# A nanobody against a HicA family toxin

The surface covered by the nanobody ran from the end of a helix, across neighbouring strands and a proline-containing loop, to an acidic turn. It belonged to an addiction module toxin of the HicA family from Candidatus Peregrinibacteria. Every structure here was a computed prediction, and every outcome came from scoring the modelled interface rather than from measurement.

Target sequence: MPDFPEVPQERAARAFERLGFTVDRNKGKGGHYKVYGPSGKFTILPSHLRAKGLRCNIAKFIEREDVSLEAFREEL

Starting nanobody: QVQLVESGGGVVQAGGSLRLSCAASGSISEILSSAWYRQAPGNVRRLVAAINFDSGYTNYEDSVRGRFTISRDNAENTVSLQMNSLKPEDTAIYYCNVLFRDSAGEIVLASWGQGTQVTVSS

The predicted pose of the binder on its target:
């Protein structure tokens, strides 16, 4: 069963950067980051990834950017 | 506005090599990342390779890993895709894009031009 793990925000941000995504740490509000995929679409990376719904949305974003969740998990 | 031009495509035999280039026609102040995509007939455009300009980290689709290399030319703000050991399955139109930070500090996409055709004969 694939899911997006509970990890610290900065660890997730670095994993995104290792996969060629761009993380804008200065444009998020409330400590959130703005994460741009290679396509230029973005999502919000919350300061805390406790809610499963938020993790599911981030997982869908990764897959829509043509990156497997396995590849993302390997960079954590 | 910034437009991108892909070049370097052509017809090659299986096992051959090609080098694609992605050049900007306008002024770009800070490139943050870039990617190559490809689209075969009847399919959606899919990611092939991505590079983060700050870190230098790269990512590749599994089917091209070890055969393709995305790289940048720091002096000329260009992105290249070296394609080795080409297979008929690599036949597609190849597109590039660039994410950059404009003079106002906003992240902007300079997205694909008309693409460059790669045809690999068996």
């Amino acid at each position: 069963m694939p899911d997006f793990p509970e990890v610290p925000q900065e660890r997730a941000a670095r994993a995104f950067e290792r996969l060629g995504f761009t993380v804008d740490r200065n444009k998020g509000k409330g400590g959130h980051y703005k994460v741009y995929g290679p396509s230029g679409k973005f999502t919000i990376l919350p300061s805390h990834l406790r809610a499963k719904g938020l993790r599911c949305n981030i997982a869908k974003f990764i897959e829509r950017e043509d990156v497997s969740l396995e590849a993302f998990r390997e960079e954590l | 506005q910034v437009q991108l031009v892909e070049s370097g495509g052509g017809v090659v035999q299986a096992g051959g090599s090609l080098r694609l280039s992605c050049a900007a026609s306008g002024s770009i102040s800070e490139i943050l990342s870039s990617a190559w995509y490809r689209q075969a007939p009847g399919n959606v455009r899919r990611l092939v390779a991505a590079i983060n300009f700050d870190s230098g980290y790269t990512n590749y689709e599994d089917s091209v890993r070890g055969r393709f290399t995305i790289s940048r030319d720091n002096a000329e703000n260009t992105v290249s895709l070296q394609m080795n050991s080409l297979k008929p399955e690599d036949t597609a139109i190849y597109y590039c894009n660039v994410l950059f930070r404009d003079s106002a500090g906003e992240i902007v996409l300079a997205s694909w031009g008309q693409g460059t055709q790669v045809t690999v004969s068996s």

Residues were numbered sequentially along each chain, without an antibody numbering scheme. Each round was compared with the parent sequence, the best design up to that point.

At the start, the binder's CDR1 met target T22, CDR2 lay along target R18 to F21, and CDR3 reached target T22, D24, K27, Y36, P38 and S39. Framework residues Y37, R46 and L47 together covered target P38, S39 and D66.

## The CDR2 edge and the CDR3 face

In round 1, Y57I ranked far lower. The CDR2 tyrosine had packed against target R18, whereas the mutant could not be placed on the target with confidence. Isoleucine branches close to the backbone and may have fitted poorly beside the helix end.

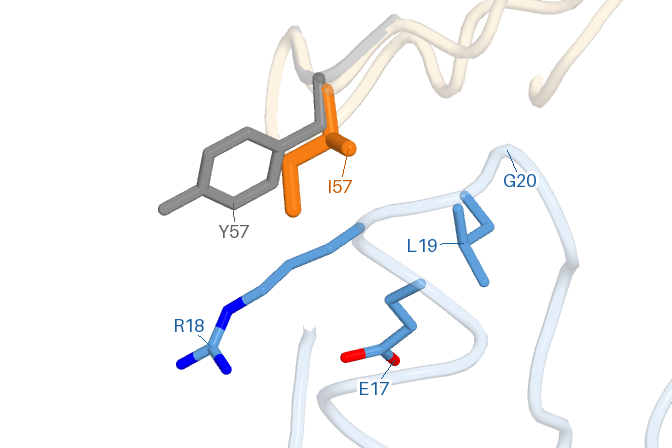
Y57I overlaid on the parent pose near target E17, R18, L19 and G20, with the old side chain gray, the new one orange and target residues blue. In every panel, a dashed line is a polar contact in that particular model; the description keeps to bonds found in a majority of the models.

Round 2 tried T58E, and the modelled interaction became much weaker. The threonine had only grazed target R18, and the glutamate found no lasting partner. The pose shifted, taking binder L32 and S33 off target T22 and binder Y37 off target P38. The local contacts did not explain so wide a disturbance.

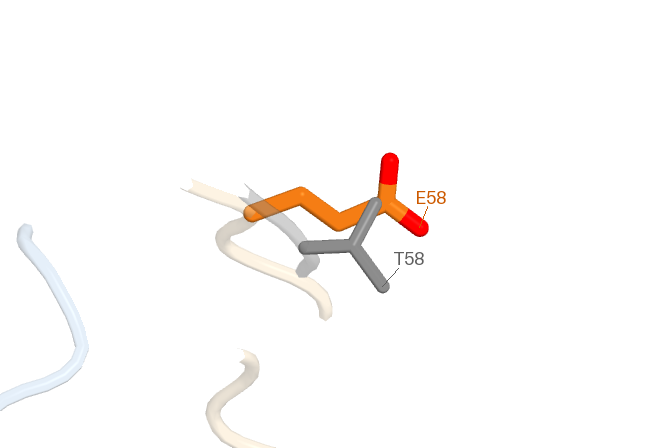
T58E with the old binder overlaid on the new pose, and no target residue near enough to draw.

L99D, in round 3, was far inferior by the score. The CDR3 leucine had rested on target T22 and Y36, and with aspartate no reliable complex emerged. A charge probably suited this site poorly, since burying a carboxylate against a methyl group and an aromatic ring costs its hydration.

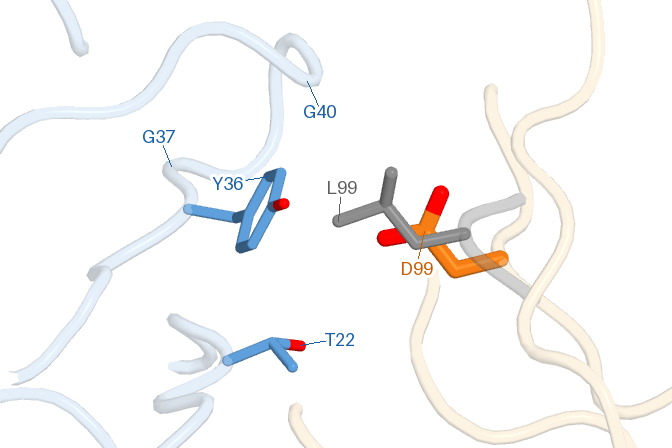
L99D overlaid on the parent pose beside target T22, Y36, G37 and G40.

Round 4 introduced L109H, which ranked lower. The CDR3 leucine had packed on target S39, while histidine hydrogen-bonded to that residue's backbone and leaned on target G40. Elsewhere, binder L32 left target T22, binder L47 left target P38, and the salt bridge from binder R46 to target D66 broke. The local gain apparently did not repay those losses.

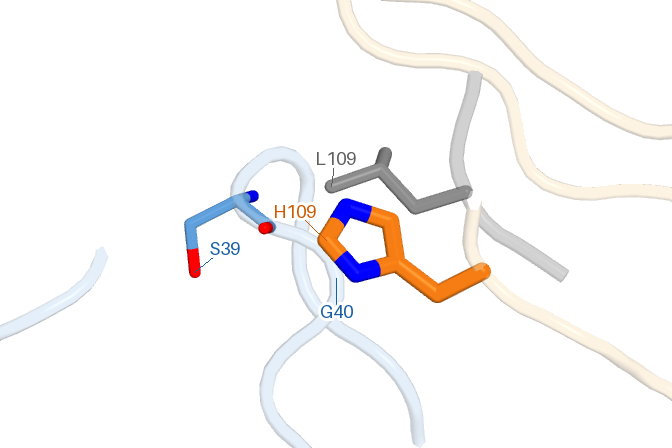
L109H beside target S39 and G40.

## The helix end and the flanking loops

With S29F+Y57G+F100Y in round 5, the modelled interaction grew stronger, and this became the parent sequence. Positions 29 in CDR1 and 100 in CDR3 had no persistent target contact before or after. G57 gave up the tyrosine's packing and merely brushed target E17, R18 and G20. However, binder S55 now packed on target E17 and hydrogen-bonded to its backbone, and binder T58 formed a backbone-to-backbone hydrogen bond with target R18. Removing the ring may have let CDR2 settle closer, although this round alone could not assign credit among the mutations.

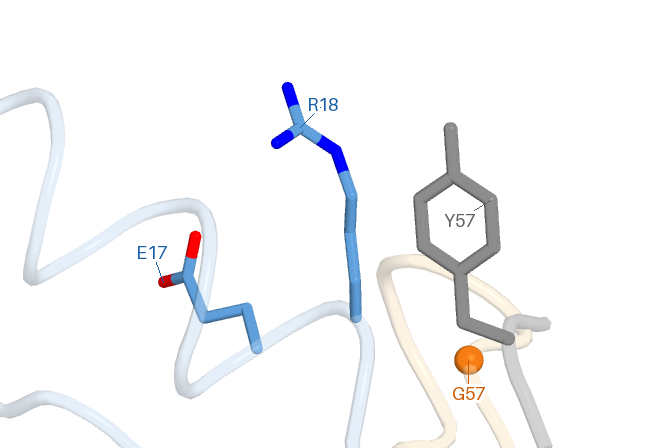
Y57G beside target E17 and R18.

Round 6 made the reversion G57Y, which was expected to be a weaker binder. Tyrosine packed on target R18 again, but the new contacts of binder S55 and T58 disappeared. Because F29 and Y100 stayed in place, this isolated a benefit of glycine. Together with the isoleucine result, it suggested that close backbone approach was worth more here than side-chain packing.

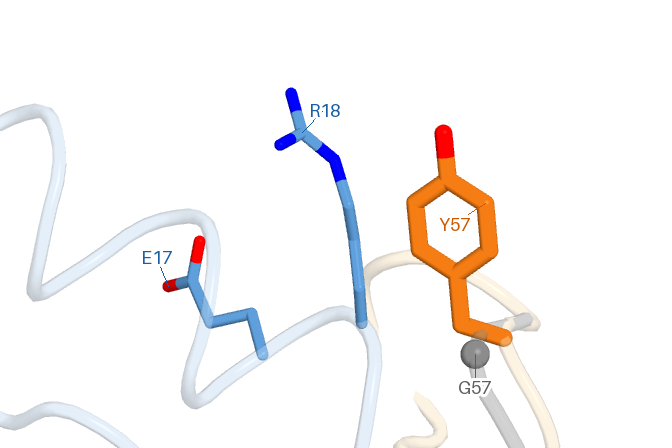
G57Y beside target E17 and R18.

I107R left the ranking essentially unchanged in round 7 and was not kept. The CDR3 isoleucine had packed on target D24 and Y36, while arginine held no stable contact, even with that aspartate. The binder also took a different pose, so the tie was weak evidence that the original arrangement tolerated arginine.

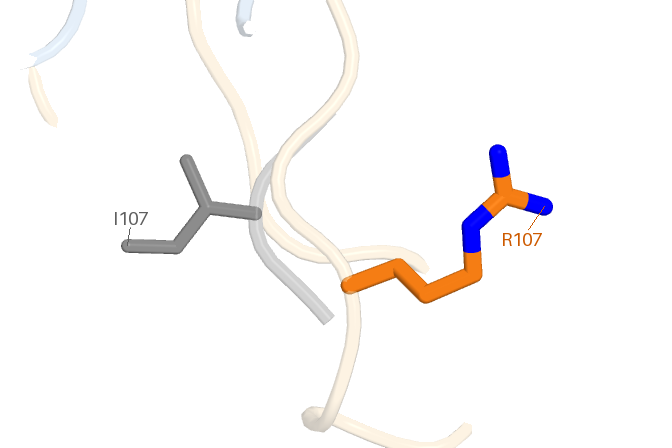
I107R with the old binder overlaid on the new pose, and no target residue within drawing range.

In round 8, N59K was predicted to be a much weaker binder. Both the CDR2 asparagine and the lysine packed on target L19 and V67, and the only loss was binder S55's packing on target E17. A charge beside those hydrophobic residues may have been costly, but the contacts hardly accounted for the size of the drop.

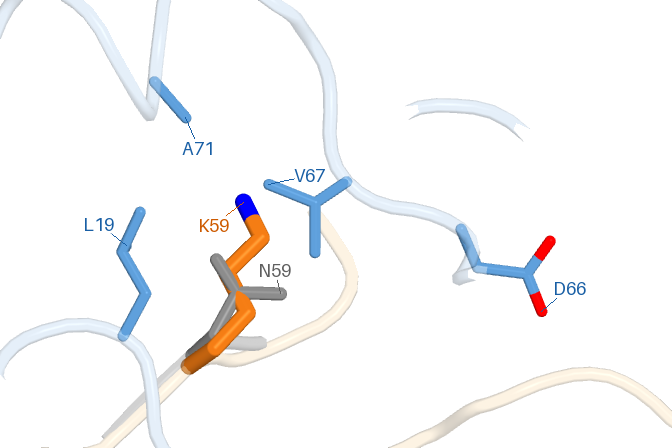
N59K among target L19, D66, V67 and A71.

## The strands and the P38 loop

Round 9 combined A35K+T58A+L99W and ranked far below the parent sequence. Binder A35 had lightly touched target P38, T58 had bonded to the backbone of target R18, and L99 had covered target T22 and Y36. The mutant had no trustworthy pose. Lysine or tryptophan could have crowded the interface, but no single mutation could be blamed.

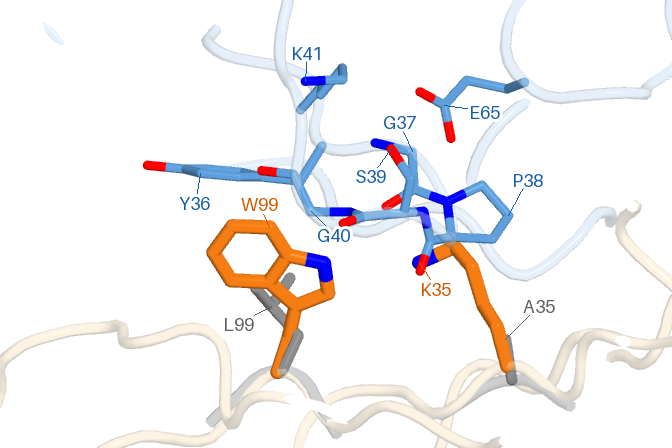
L99W and A35K overlaid on the parent pose near target Y36 to K41 and E65.

L32W+I51V+L99F, in round 10, was also far inferior by the score. Binder L32 and L99 had both packed on target T22, while I51 had skimmed target G20. Again the binding mode was uncertain. Aromatic rings converging on T22 may have been too bulky, though their effects were not separated from that of the valine.

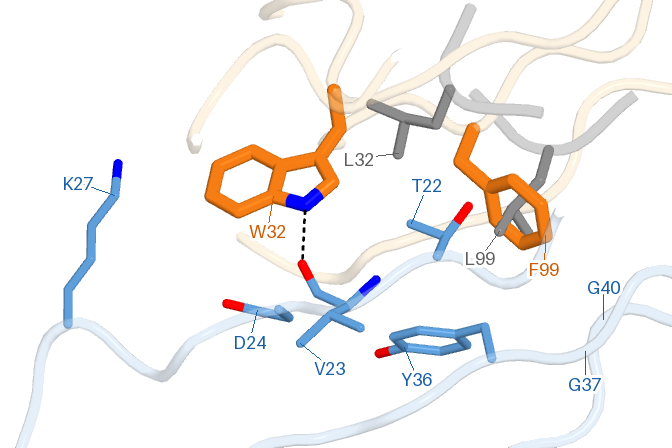
L99F and L32W near target T22, V23, D24, K27, Y36, G37 and G40.

Round 11 tested L109P, which ranked higher and was carried forward as the parent sequence. Leucine had by then packed on target S39 and G40, and proline only grazed them. Binder N97, already bonded to the backbone of target P38, gained a hydrogen bond to the backbone of S39. The compact, rigid proline plausibly made room or shaped CDR3 for that bond, in contrast to the bulkier histidine tried earlier.

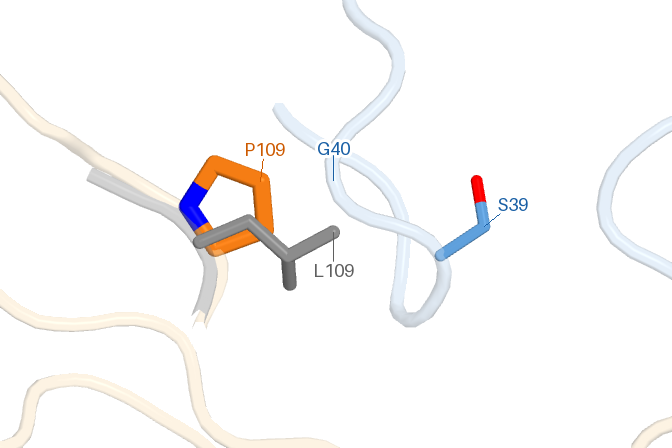
L109P beside target S39 and G40.

The modelled interaction weakened sharply with S33D+A35K+T58S in round 12. The mutations altered binder S33's hydrogen-bonding group at target T22, the small A35 beside target P38, and the side chain of backbone-bonded T58. No dependable pose resulted. Since A35K also appeared in round 9, lysine near P38 was a suspect, but both rounds had changed T58 as well.

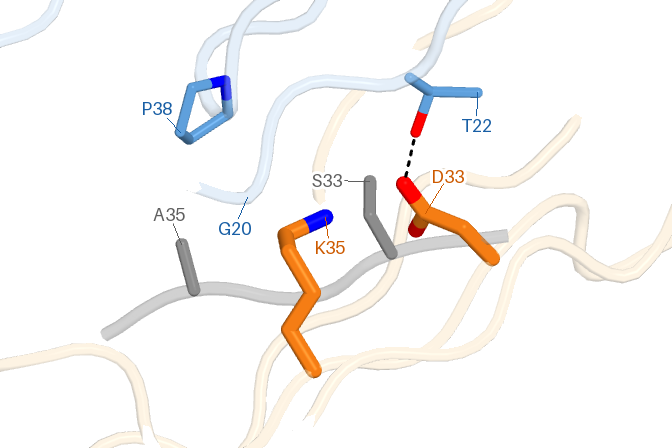
S33D and A35K near target G20, T22 and P38.

## CDR2 and its neighbours

F53W scored about level with the parent sequence in round 13 and was not adopted. Neither aromatic side chain at this CDR2 position engaged the target consistently, so the larger ring had little to add. Binder S55 lost its packing on target E17 without an evident penalty.

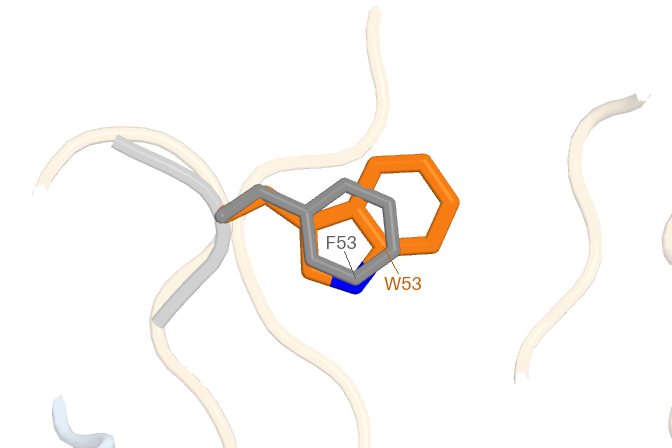
F53W, with no target residue close enough to be shown.

Round 14, A35E+T58P+N59D, ranked much lower. The original binder residues had met target P38, R18, and L19 with V67, respectively, but the mutant's placement was unreliable. Proline lacks a backbone NH and could have disrupted the pairing with target R18, while both new acids would have faced nonpolar groups. Any of these might have contributed.

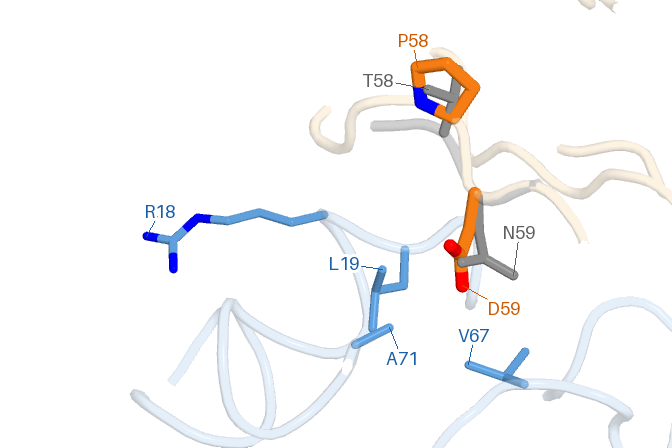
N59D and T58P overlaid on the parent pose near target R18, L19, V67 and A71.

In round 15, I51L+S55T+L99I made no appreciable difference to the ranking, and the parent sequence stood. Binder L51 still skimmed target G20, T55 kept serine's hydrogen bond and packing at target E17, and I99 still covered target T22 and Y36. Extra packing of binder A35, N52 and P109 on target P38, E17 and G40, respectively, brought no net gain. Preserving size and chemistry seemed sufficient to preserve the fit.

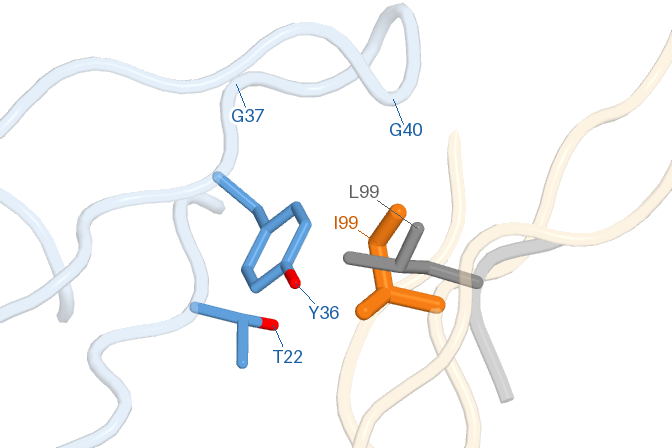
L99I beside target T22, Y36, G37 and G40.

S55R+G57Y+N59G was expected to be a far weaker binder in round 16. R55 traded serine's backbone hydrogen bond for a salt bridge with target E17, but came near the like charge of target R25. Binder D54 similarly approached target E17. Y57 packed on target E17 and R18, while G59 lost asparagine's packing and only brushed target R18 and L19. Binder Y37 stopped packing on target S39, and T58 lost its backbone bond, as in round 6. The salt bridge evidently could not offset the combined changes.

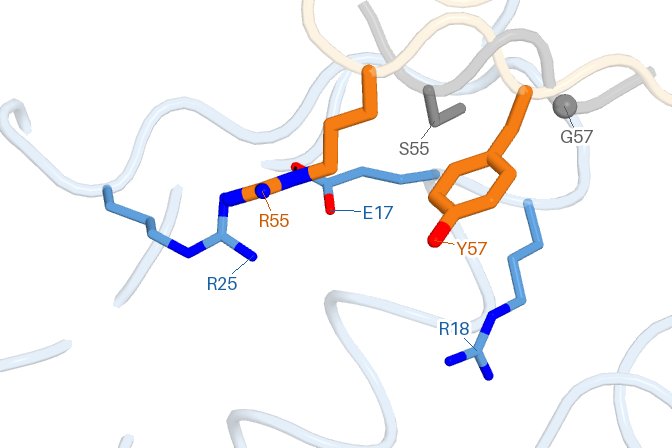
S55R and G57Y near target E17, R18 and R25.

Round 17 tried N97R, which ranked roughly the same and was not retained. The CDR3 asparagine had hydrogen-bonded to the backbones of target P38 and S39. Arginine kept only the S39 bond but added packing on that residue, apparently an even exchange.

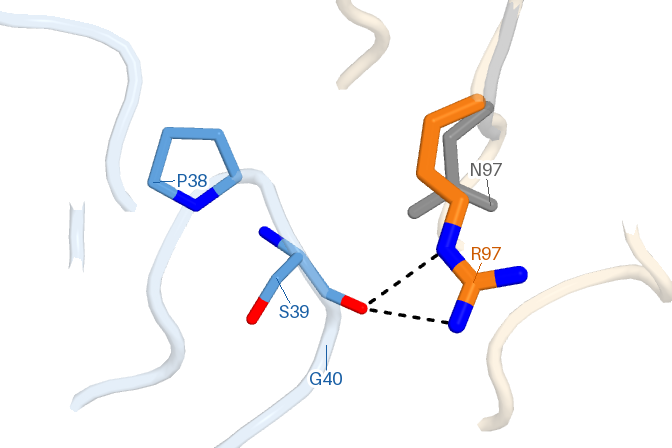
N97R beside target P38, S39 and G40.

## The whole interface

The best design was the parent sequence from round 11, carrying S29F+Y57G+F100Y+L109P. It ranked far above the starting nanobody, and its interface was predicted with confidence.

Final nanobody: QVQLVESGGGVVQAGGSLRLSCAASGSIFEILSSAWYRQAPGNVRRLVAAINFDSGGTNYEDSVRGRFTISRDNAENTVSLQMNSLKPEDTAIYYCNVLYRDSAGEIVPASWGQGTQVTVSS

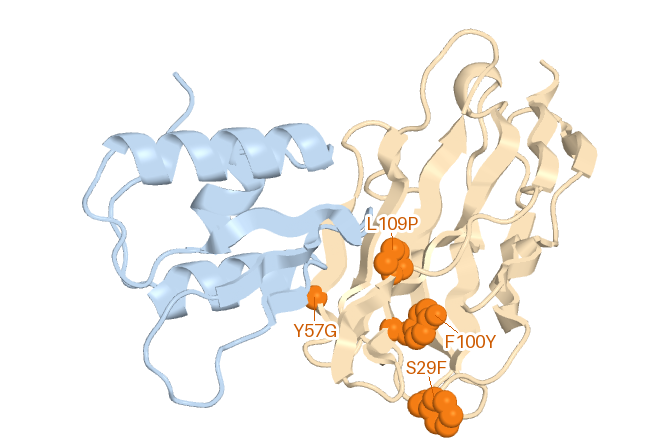
The final complex, with the target pale blue, the binder pale orange and side chains that differ from the start as orange spheres.

Along target E17 to F21, the predictions favored a close-lying CDR2: glycine at binder position 57, a small hydroxyl side chain at 55, threonine at 58 and neutral asparagine at 59. Over target T22 and Y36, they favored a medium aliphatic residue at binder 99, supported by L32, S33 and I107. At the loop from target P38 to G40, they favored proline at binder 109 and a hydrogen-bond donor at 97. Binder Y37, R46, L47, A50 and N52 also carried contacts, including R46's salt bridge to target D66, but were never varied.

The predictions disfavored tyrosine or isoleucine at binder 57, histidine at 109, and the charges tried singly at 58, 59 and 99. Charges at 35 and aromatic rings at 32 or 99 looked unpromising, though only in combinations. Overall, the models favored compact side chains that let the binder reach the target's exposed backbone.